# Tuning a minibinder against BolA, mutation by mutation

The target is BolA from Acetobacteraceae, annotated as a DNA-binding transcriptional regulator. The site is a helix and the strand beside it, which a 94-residue minibinder meets mainly with its helices 2 and 4.

Target sequence: MGKSQMRLNRMKKIVETALAPQEMAIEDESHRHAHHSAVKHAEIGGGETHYRMVIVSQKFMGMNRVQRSRLVHELLREEFTTGLHALALTLKTPEEYESLPKIRP

Starting binder: MTEKERELEREIAAAEAEPDDDERFDALANTLVKWAREGIDAEIGVRAFARAQRAYRERLGPGSKLYQEFISSMRDEFRYRGLSAEYEAVLAEQ

Co-folded model of the target and the binder:
Amino acid sequence: MGKSQMRLNRMKKIVETALAPQEMAIEDESHRHAHHSAVKHAEIGGGETHYRMVIVSQKFMGMNRVQRSRLVHELLREEFTTGLHALALTLKTPEEYESLPKIRP
Amino acid sequence: MTEKERELEREIAAAEAEPDDDERFDALANTLVKWAREGIDAEIGVRAFARAQRAYRERLGPGSKLYQEFISSMRDEFRYRGLSAEYEAVLAEQ
Repeated sequence: MGKSQMRLNRMKKIVETALAPQEMAIEDESHRHAHHSAVKHAEIGGGETHYRMVIVSQKFMGMNRVQRSRLVHELLREEFTTGLHALALTLKTPEEYESLPKIRP
Repeated sequence: MTEKERELEREIAAAEAEPDDDERFDALANTLVKWAREGIDAEIGVRAFARAQRAYRERLGPGSKLYQEFISSMRDEFRYRGLSAEYEAVLAEQ
């Protein structure tokens, strides 16, 4: 397993277990953030510092977006101790997802 | 100002630059949650997000459904953290 796939696979499994998503996409976006302190982060753990996630789950029903973000950050808290720096999250119910014109492929 | 505080301001500015209003809300929500976990001084966070809320109101108008969802989410989160009085006080300063 390559560099970004180790963390990606761990996060995918955690999210699948906790949220049983109808849809999920995870992308390493570390290359977009390599301008400053990221050099130090890259030297410690390589890439794997910035991820974009789209998660569609019925378990988000009744939750506002901040509550959803808090839940996902809590699920992945250990990753923040080993080099994860930021998550760009799109967290929707299936109903909300159907109303969007396009979610990133 | 600490590096974490500078990062908070950069993330809010980046979120406010997002042209898609729905994605802007997501970015602000993610930033708030990250701030909460990183232990940034509550006064700094309250002021930064109050400013972001006012900017969002100017962009969408107070009657916008998306803006109303945003203020409800912000109020709920600061209530959860025990900072409602602080947040409302900063909002009222303007």

The target helix presents R65, V66, S69, R70 and H73, while H85 sits in a loop leading into the strand that carries L89. All structures and binding outcomes here are computer predictions, not measurements. Each step mutates the reference, meaning the best binder so far, which is initially the starting design.

## Step 1: K34Y

Computationally, the binder carrying K34Y compares very unfavorably with the reference. On helix 2, lysine hydrogen-bonds to target H85. Tyrosine lies against target F80 and H85 and bonds to the H85 backbone, but binder L32 loses target V66 and binder S73 loses target N64. The ring may fit locally at the expense of contacts farther away.

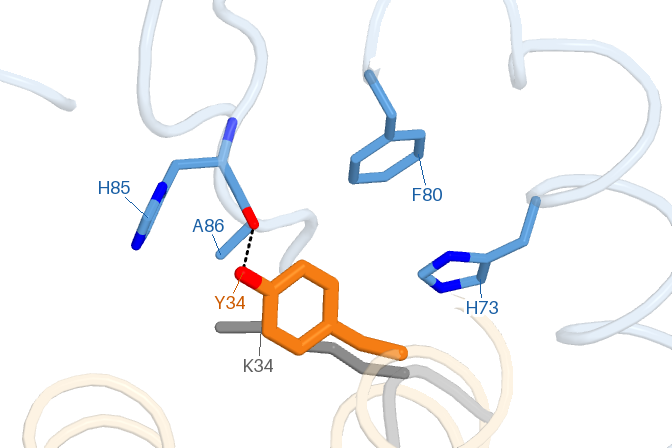
K34Y beside target H73, F80, H85 and A86, with the old side chain gray, the new one orange and target residues blue. In every panel, a dashed line is a polar contact in that particular model; only those that persist from model to model count as bonds in the text.

## Step 2: E3D/D26V

The binder with E3D/D26V is predicted to underperform the reference badly, and it cannot be placed reliably on the target. E3, on helix 1, has no lasting target contact, whereas D26, on helix 2, forms a salt bridge with target R65. Losing that charge pair is the likelier cause, though the mutations are not separated.

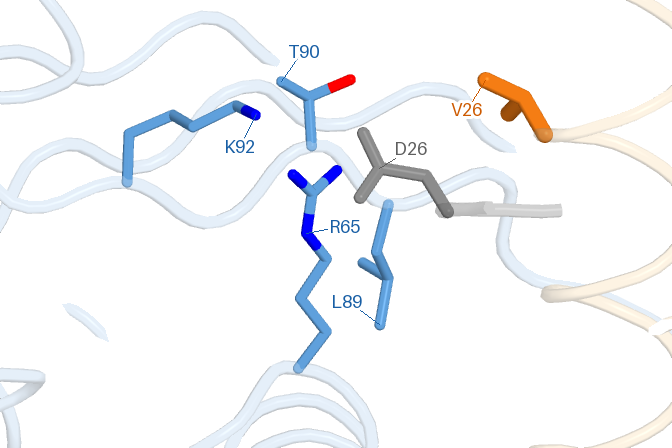
D26V laid onto the earlier pose, near target R65, L89, T90 and K92.

## Step 3: E69Q

Following E69Q, the target is expected to be bound about as well as by the reference, which stays unchanged. Glutamate on helix 4 pairs with target R65, while neutral glutamine makes no consistent contact. This salt bridge seems dispensable, perhaps because binder D22 and D26 also engage that arginine.

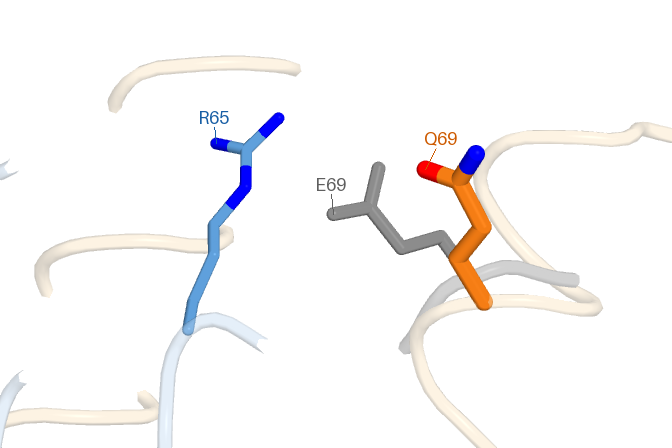
E69Q next to target R65.

## Step 4: D26F

After D26F, the modelled binder holds the target far more loosely than the reference does. A bulky, uncharged ring replaces the salt bridge to target R65, and no dependable binding position emerges. This time, changing position 26 alone is enough.

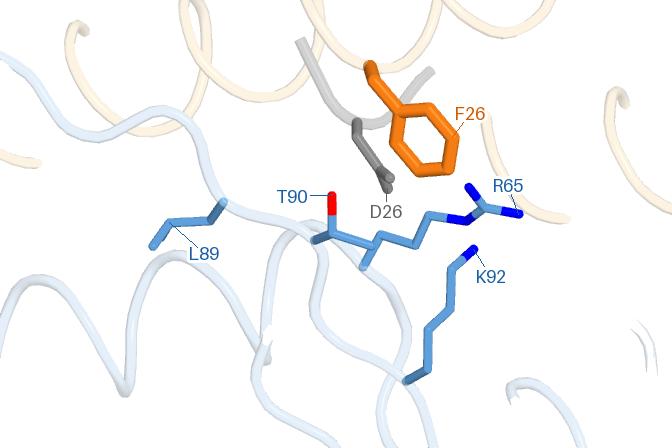
D26F laid onto the earlier pose, near target R65, L89, T90 and K92.

## Step 5: R37M

The R37M variant is predicted to be better able to bind the target. Arginine on helix 2 rests against target H73, whereas methionine reaches target R77 and F80, and binder K34 gains a hydrogen bond to the target H85 backbone. A flexible nonpolar chain plausibly suits the phenyl ring and avoids bringing positive charge near R77. R37M joins the reference.

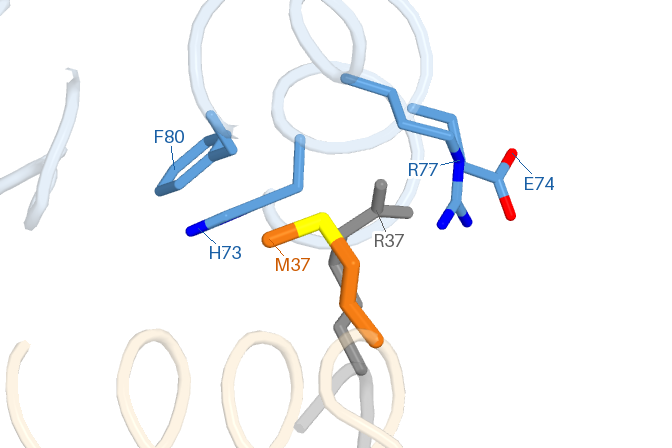
R37M among target H73, E74, R77 and F80.

## Step 6: K34L/Y80R

Computationally, the binder carrying K34L/Y80R compares favorably with the reference. Leucine trades lysine's hydrogen bonds to target H85 for contact with the rings of target H73 and F80. On helix 4, Y80 lies against target R70, and its replacement puts a positive charge near that arginine.

Elsewhere, binder E11 gains target A86 and binder M74 gains target V66. Binder D76 loses a hydrogen bond to target Q67, and binder R81 no longer sits close to target R70. Leucine looks the more favorable change chemically, but neither mutation is tested alone. Both are carried forward.

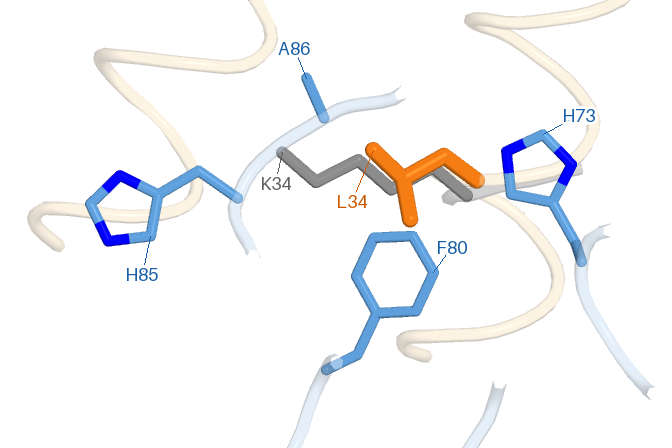
K34L near target H73, F80, H85 and A86.

## Step 7: N30L

The binder with N30L falls far short of the reference in predicted binding. On helix 2, asparagine touches target L89 and hydrogen-bonds to its backbone and to target S69, linking strand and helix. Leucine is similar in size but can make neither bond, which may be why the binder finds no convincing placement.

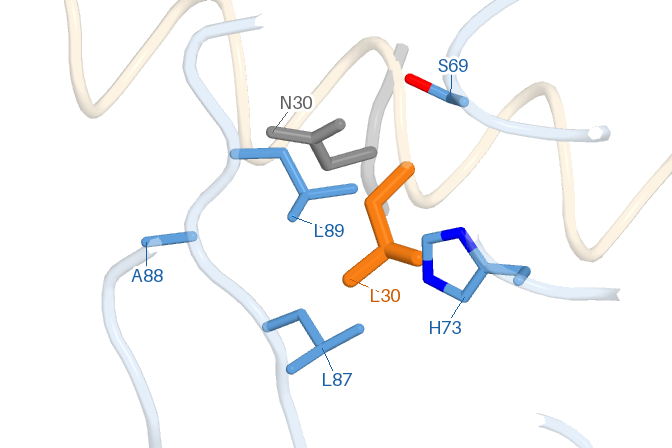
N30L beside target S69, H73, L87, A88 and L89.

## Step 8: N30D

Following N30D, the target is expected to be bound better than by the reference. Aspartate keeps the hydrogen bonds to target S69 and the L89 backbone and adds contact with target H73, while binder M37 picks up target E74. A carboxylate of nearly the same shape may accept those bonds more strongly. N30D enters the reference.

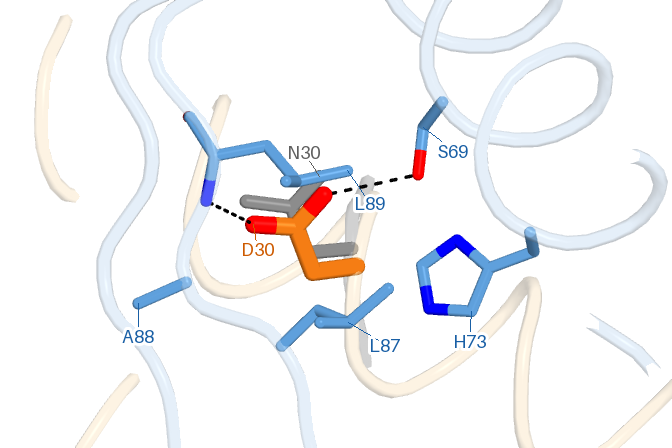
N30D beside target S69, H73, L87, A88 and L89.

## Step 9: A29G

After A29G, the binder is predicted to grip the target much more loosely than the reference does, and its position becomes uncertain. Alanine's methyl group meets target V66. Glycine removes that nonpolar contact and may also destabilize helix 2.

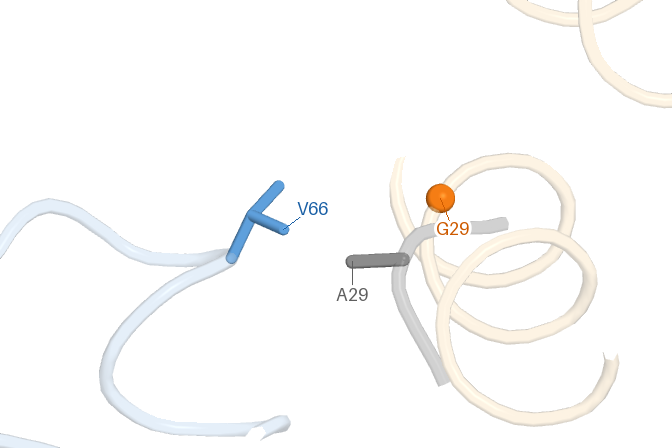
A29G laid onto the earlier pose, near target V66.

## Step 10: F25V

The F25V variant is computed to be far less able to bind the target. Phenylalanine on helix 2 lies against target R65, a pairing that suits an aromatic ring. With valine, the binder docks differently and position 25 touches target I103 instead. The ring may help fix the binder's orientation.

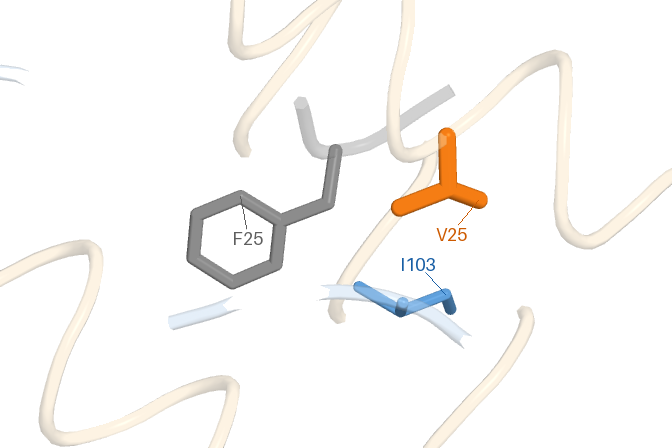
F25V near target I103, with the old binder laid onto the new pose.

## Step 11: L66I

Computationally, the binder carrying L66I binds comparably to the reference. Leucine on helix 4 only grazes target R65, and isoleucine makes no persistent contact. There seems to be little at stake at this edge, and L66 stays.

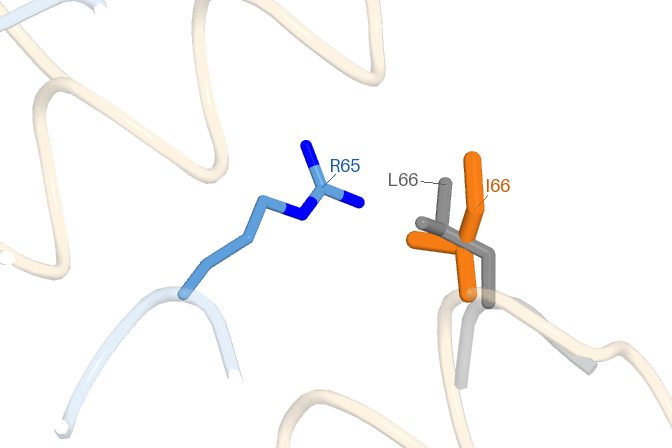
L66I near target R65.

## Step 12: D26E

The binder with D26E is predicted to lag far behind the reference. Glutamate still forms the salt bridge with target R65, but binder D22 loses its backbone hydrogen bond to that arginine, and binder E11 loses target H50 and A86. Charge alone is apparently insufficient, as the extra methylene may displace the binder.

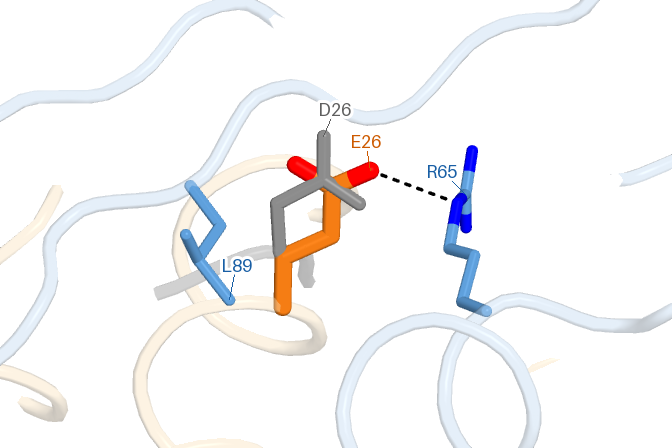
D26E beside target R65 and L89.

## Step 13: E7D

Following E7D, the target is expected to be bound about as well as by the reference. Glutamate on helix 1 hydrogen-bonds to target H50 and touches H85, while the shorter aspartate merely brushes target A38 and H85. These peripheral contacts appear to add little. E7 is retained.

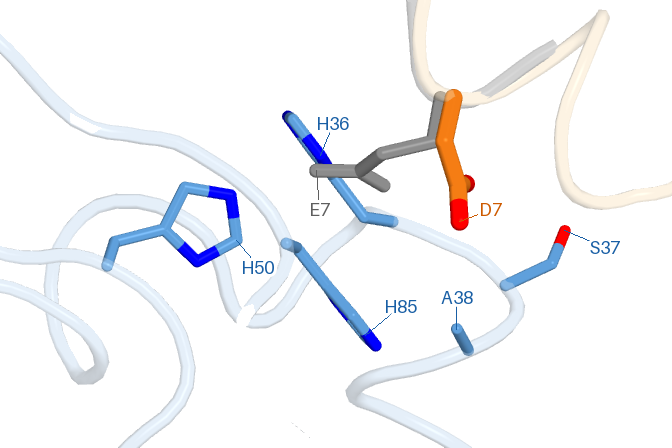
E7D near target H36, S37, A38, H50 and H85.

## Step 14: F25N

After F25N, the modelled binder holds the target far more loosely than the reference does. Asparagine does not maintain the ring's contact with target R65. Binder D22 also loses its salt bridge and backbone bond to that arginine, and binder M37 loses target R77. As with valine, a smaller side chain seems unable to support R65.

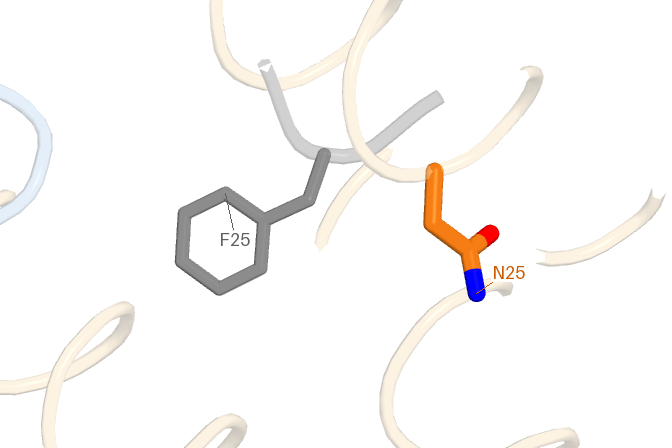
F25N with the old binder laid onto the new pose, and no target residue close enough to draw.

## Step 15: D30E

The D30E variant is predicted to be much less able to bind the target. Glutamate still touches target H73 and L89 but lacks the hydrogen bonds to target S69 and the L89 backbone. Binder E11 also loses target H50 and A86, and binder M37 loses target R77. The longer chain probably overshoots partners that asparagine and aspartate both reach.

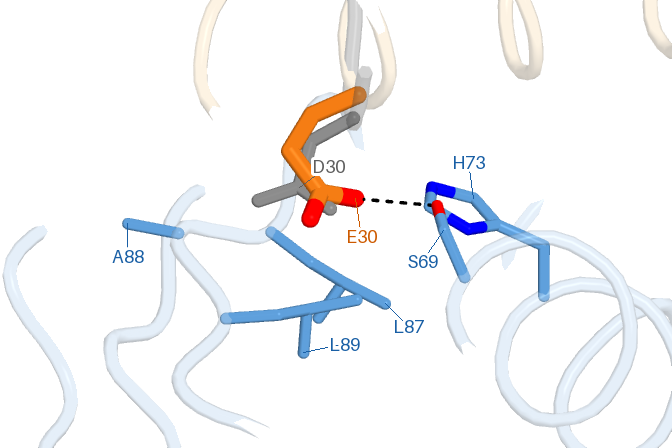
D30E beside target S69, H73, L87, A88 and L89.

## Step 16: A29F/L34F

Computationally, the binder carrying A29F/L34F compares very poorly with the reference. F29 keeps alanine's contact with target V66 and extends to target R65, while binder D22 and F25 lose their hold on that arginine. F34 keeps leucine's contact with target F80 but not H73. Crowding at R65 is plausible, though either ring could be responsible.

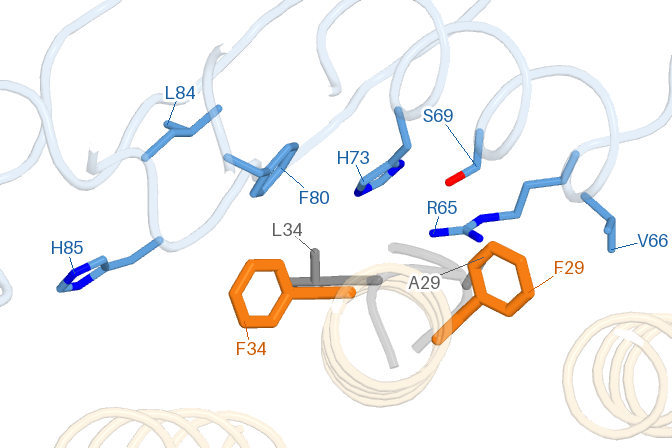
A29F/L34F with target R65, V66, S69, H73, F80, L84 and H85.

## Step 17: E69Y

The binder with E69Y is predicted to underperform the reference by a wide margin, with no trustworthy docking arrangement. The salt bridge to target R65 goes, but glutamine gives that up without apparent cost. The lost contact therefore does not explain the result, and tyrosine's bulk may be the problem.

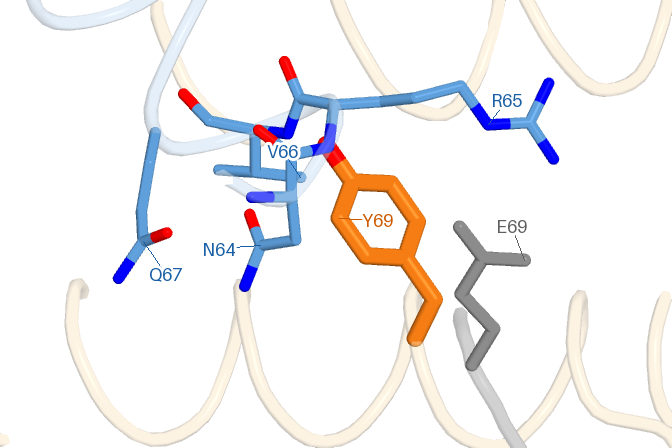
E69Y laid onto the earlier pose, near target N64, R65, V66 and Q67.

## Step 18: D26W

Following D26W, the target is expected to be bound far worse than by the reference. Tryptophan leans against target R65 but cannot form the salt bridge. Binder E7 and S73 gain hydrogen bonds to target H85 and N64, respectively, yet binder D22 loses its backbone bond to R65 and binder D30 lets go of target L89. The large ring seems to disturb the central contacts.

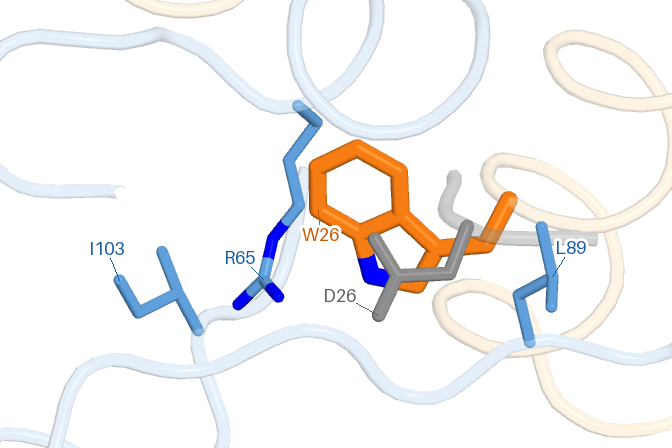
D26W near target R65, L89 and I103.

## The resulting binder

The best design is the reference from step 8, carrying N30D/K34L/R37M/Y80R. It is predicted to bind far better than the starting design, and its interface is modelled with confidence.

Final sequence: MTEKERELEREIAAAEAEPDDDERFDALADTLVLWAMEGIDAEIGVRAFARAQRAYRERLGPGSKLYQEFISSMRDEFRRRGLSAEYEAVLAEQ

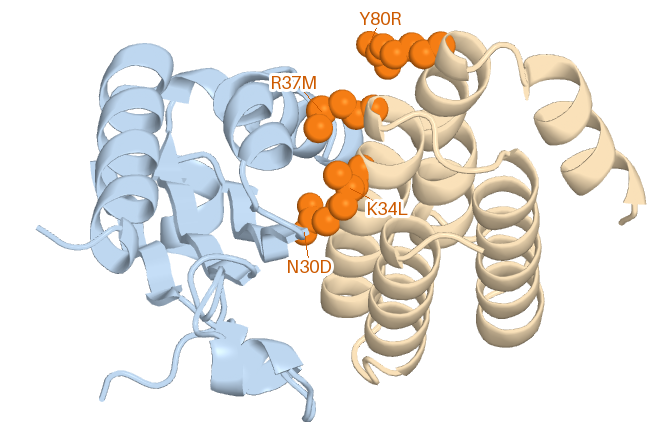
The final complex, with the target pale blue, the binder pale orange and the side chains that differ from the start as orange spheres.

## What this target wants

The predictions favor an interface carried by binder helix 2. Around target R65, they favor an aromatic ring at binder position 25 and aspartate at 26, supported by D22. Every replacement tried at 25 or 26 fares far worse, even glutamate at 26.

Against target V66, alanine is the preferred choice at 29. Position 30 calls for a short hydrogen-bond acceptor that reaches target S69 and the L89 backbone, with aspartate ahead of asparagine. Beyond binder V33, which is never varied, the patch around target H73 and F80 favors nonaromatic, hydrophobic side chains: methionine at 37 and probably leucine at 34, whose effect is not separated from Y80R.

On the flanks, binder positions 7, 66 and 69 tolerate the conservative mutations tried. The predictions argue against lengthening the acids at 26 and 30, removing the methyl at 29, or placing aromatic rings at 26, 34 or 69. A new local contact is of little use if the contacts around it come apart.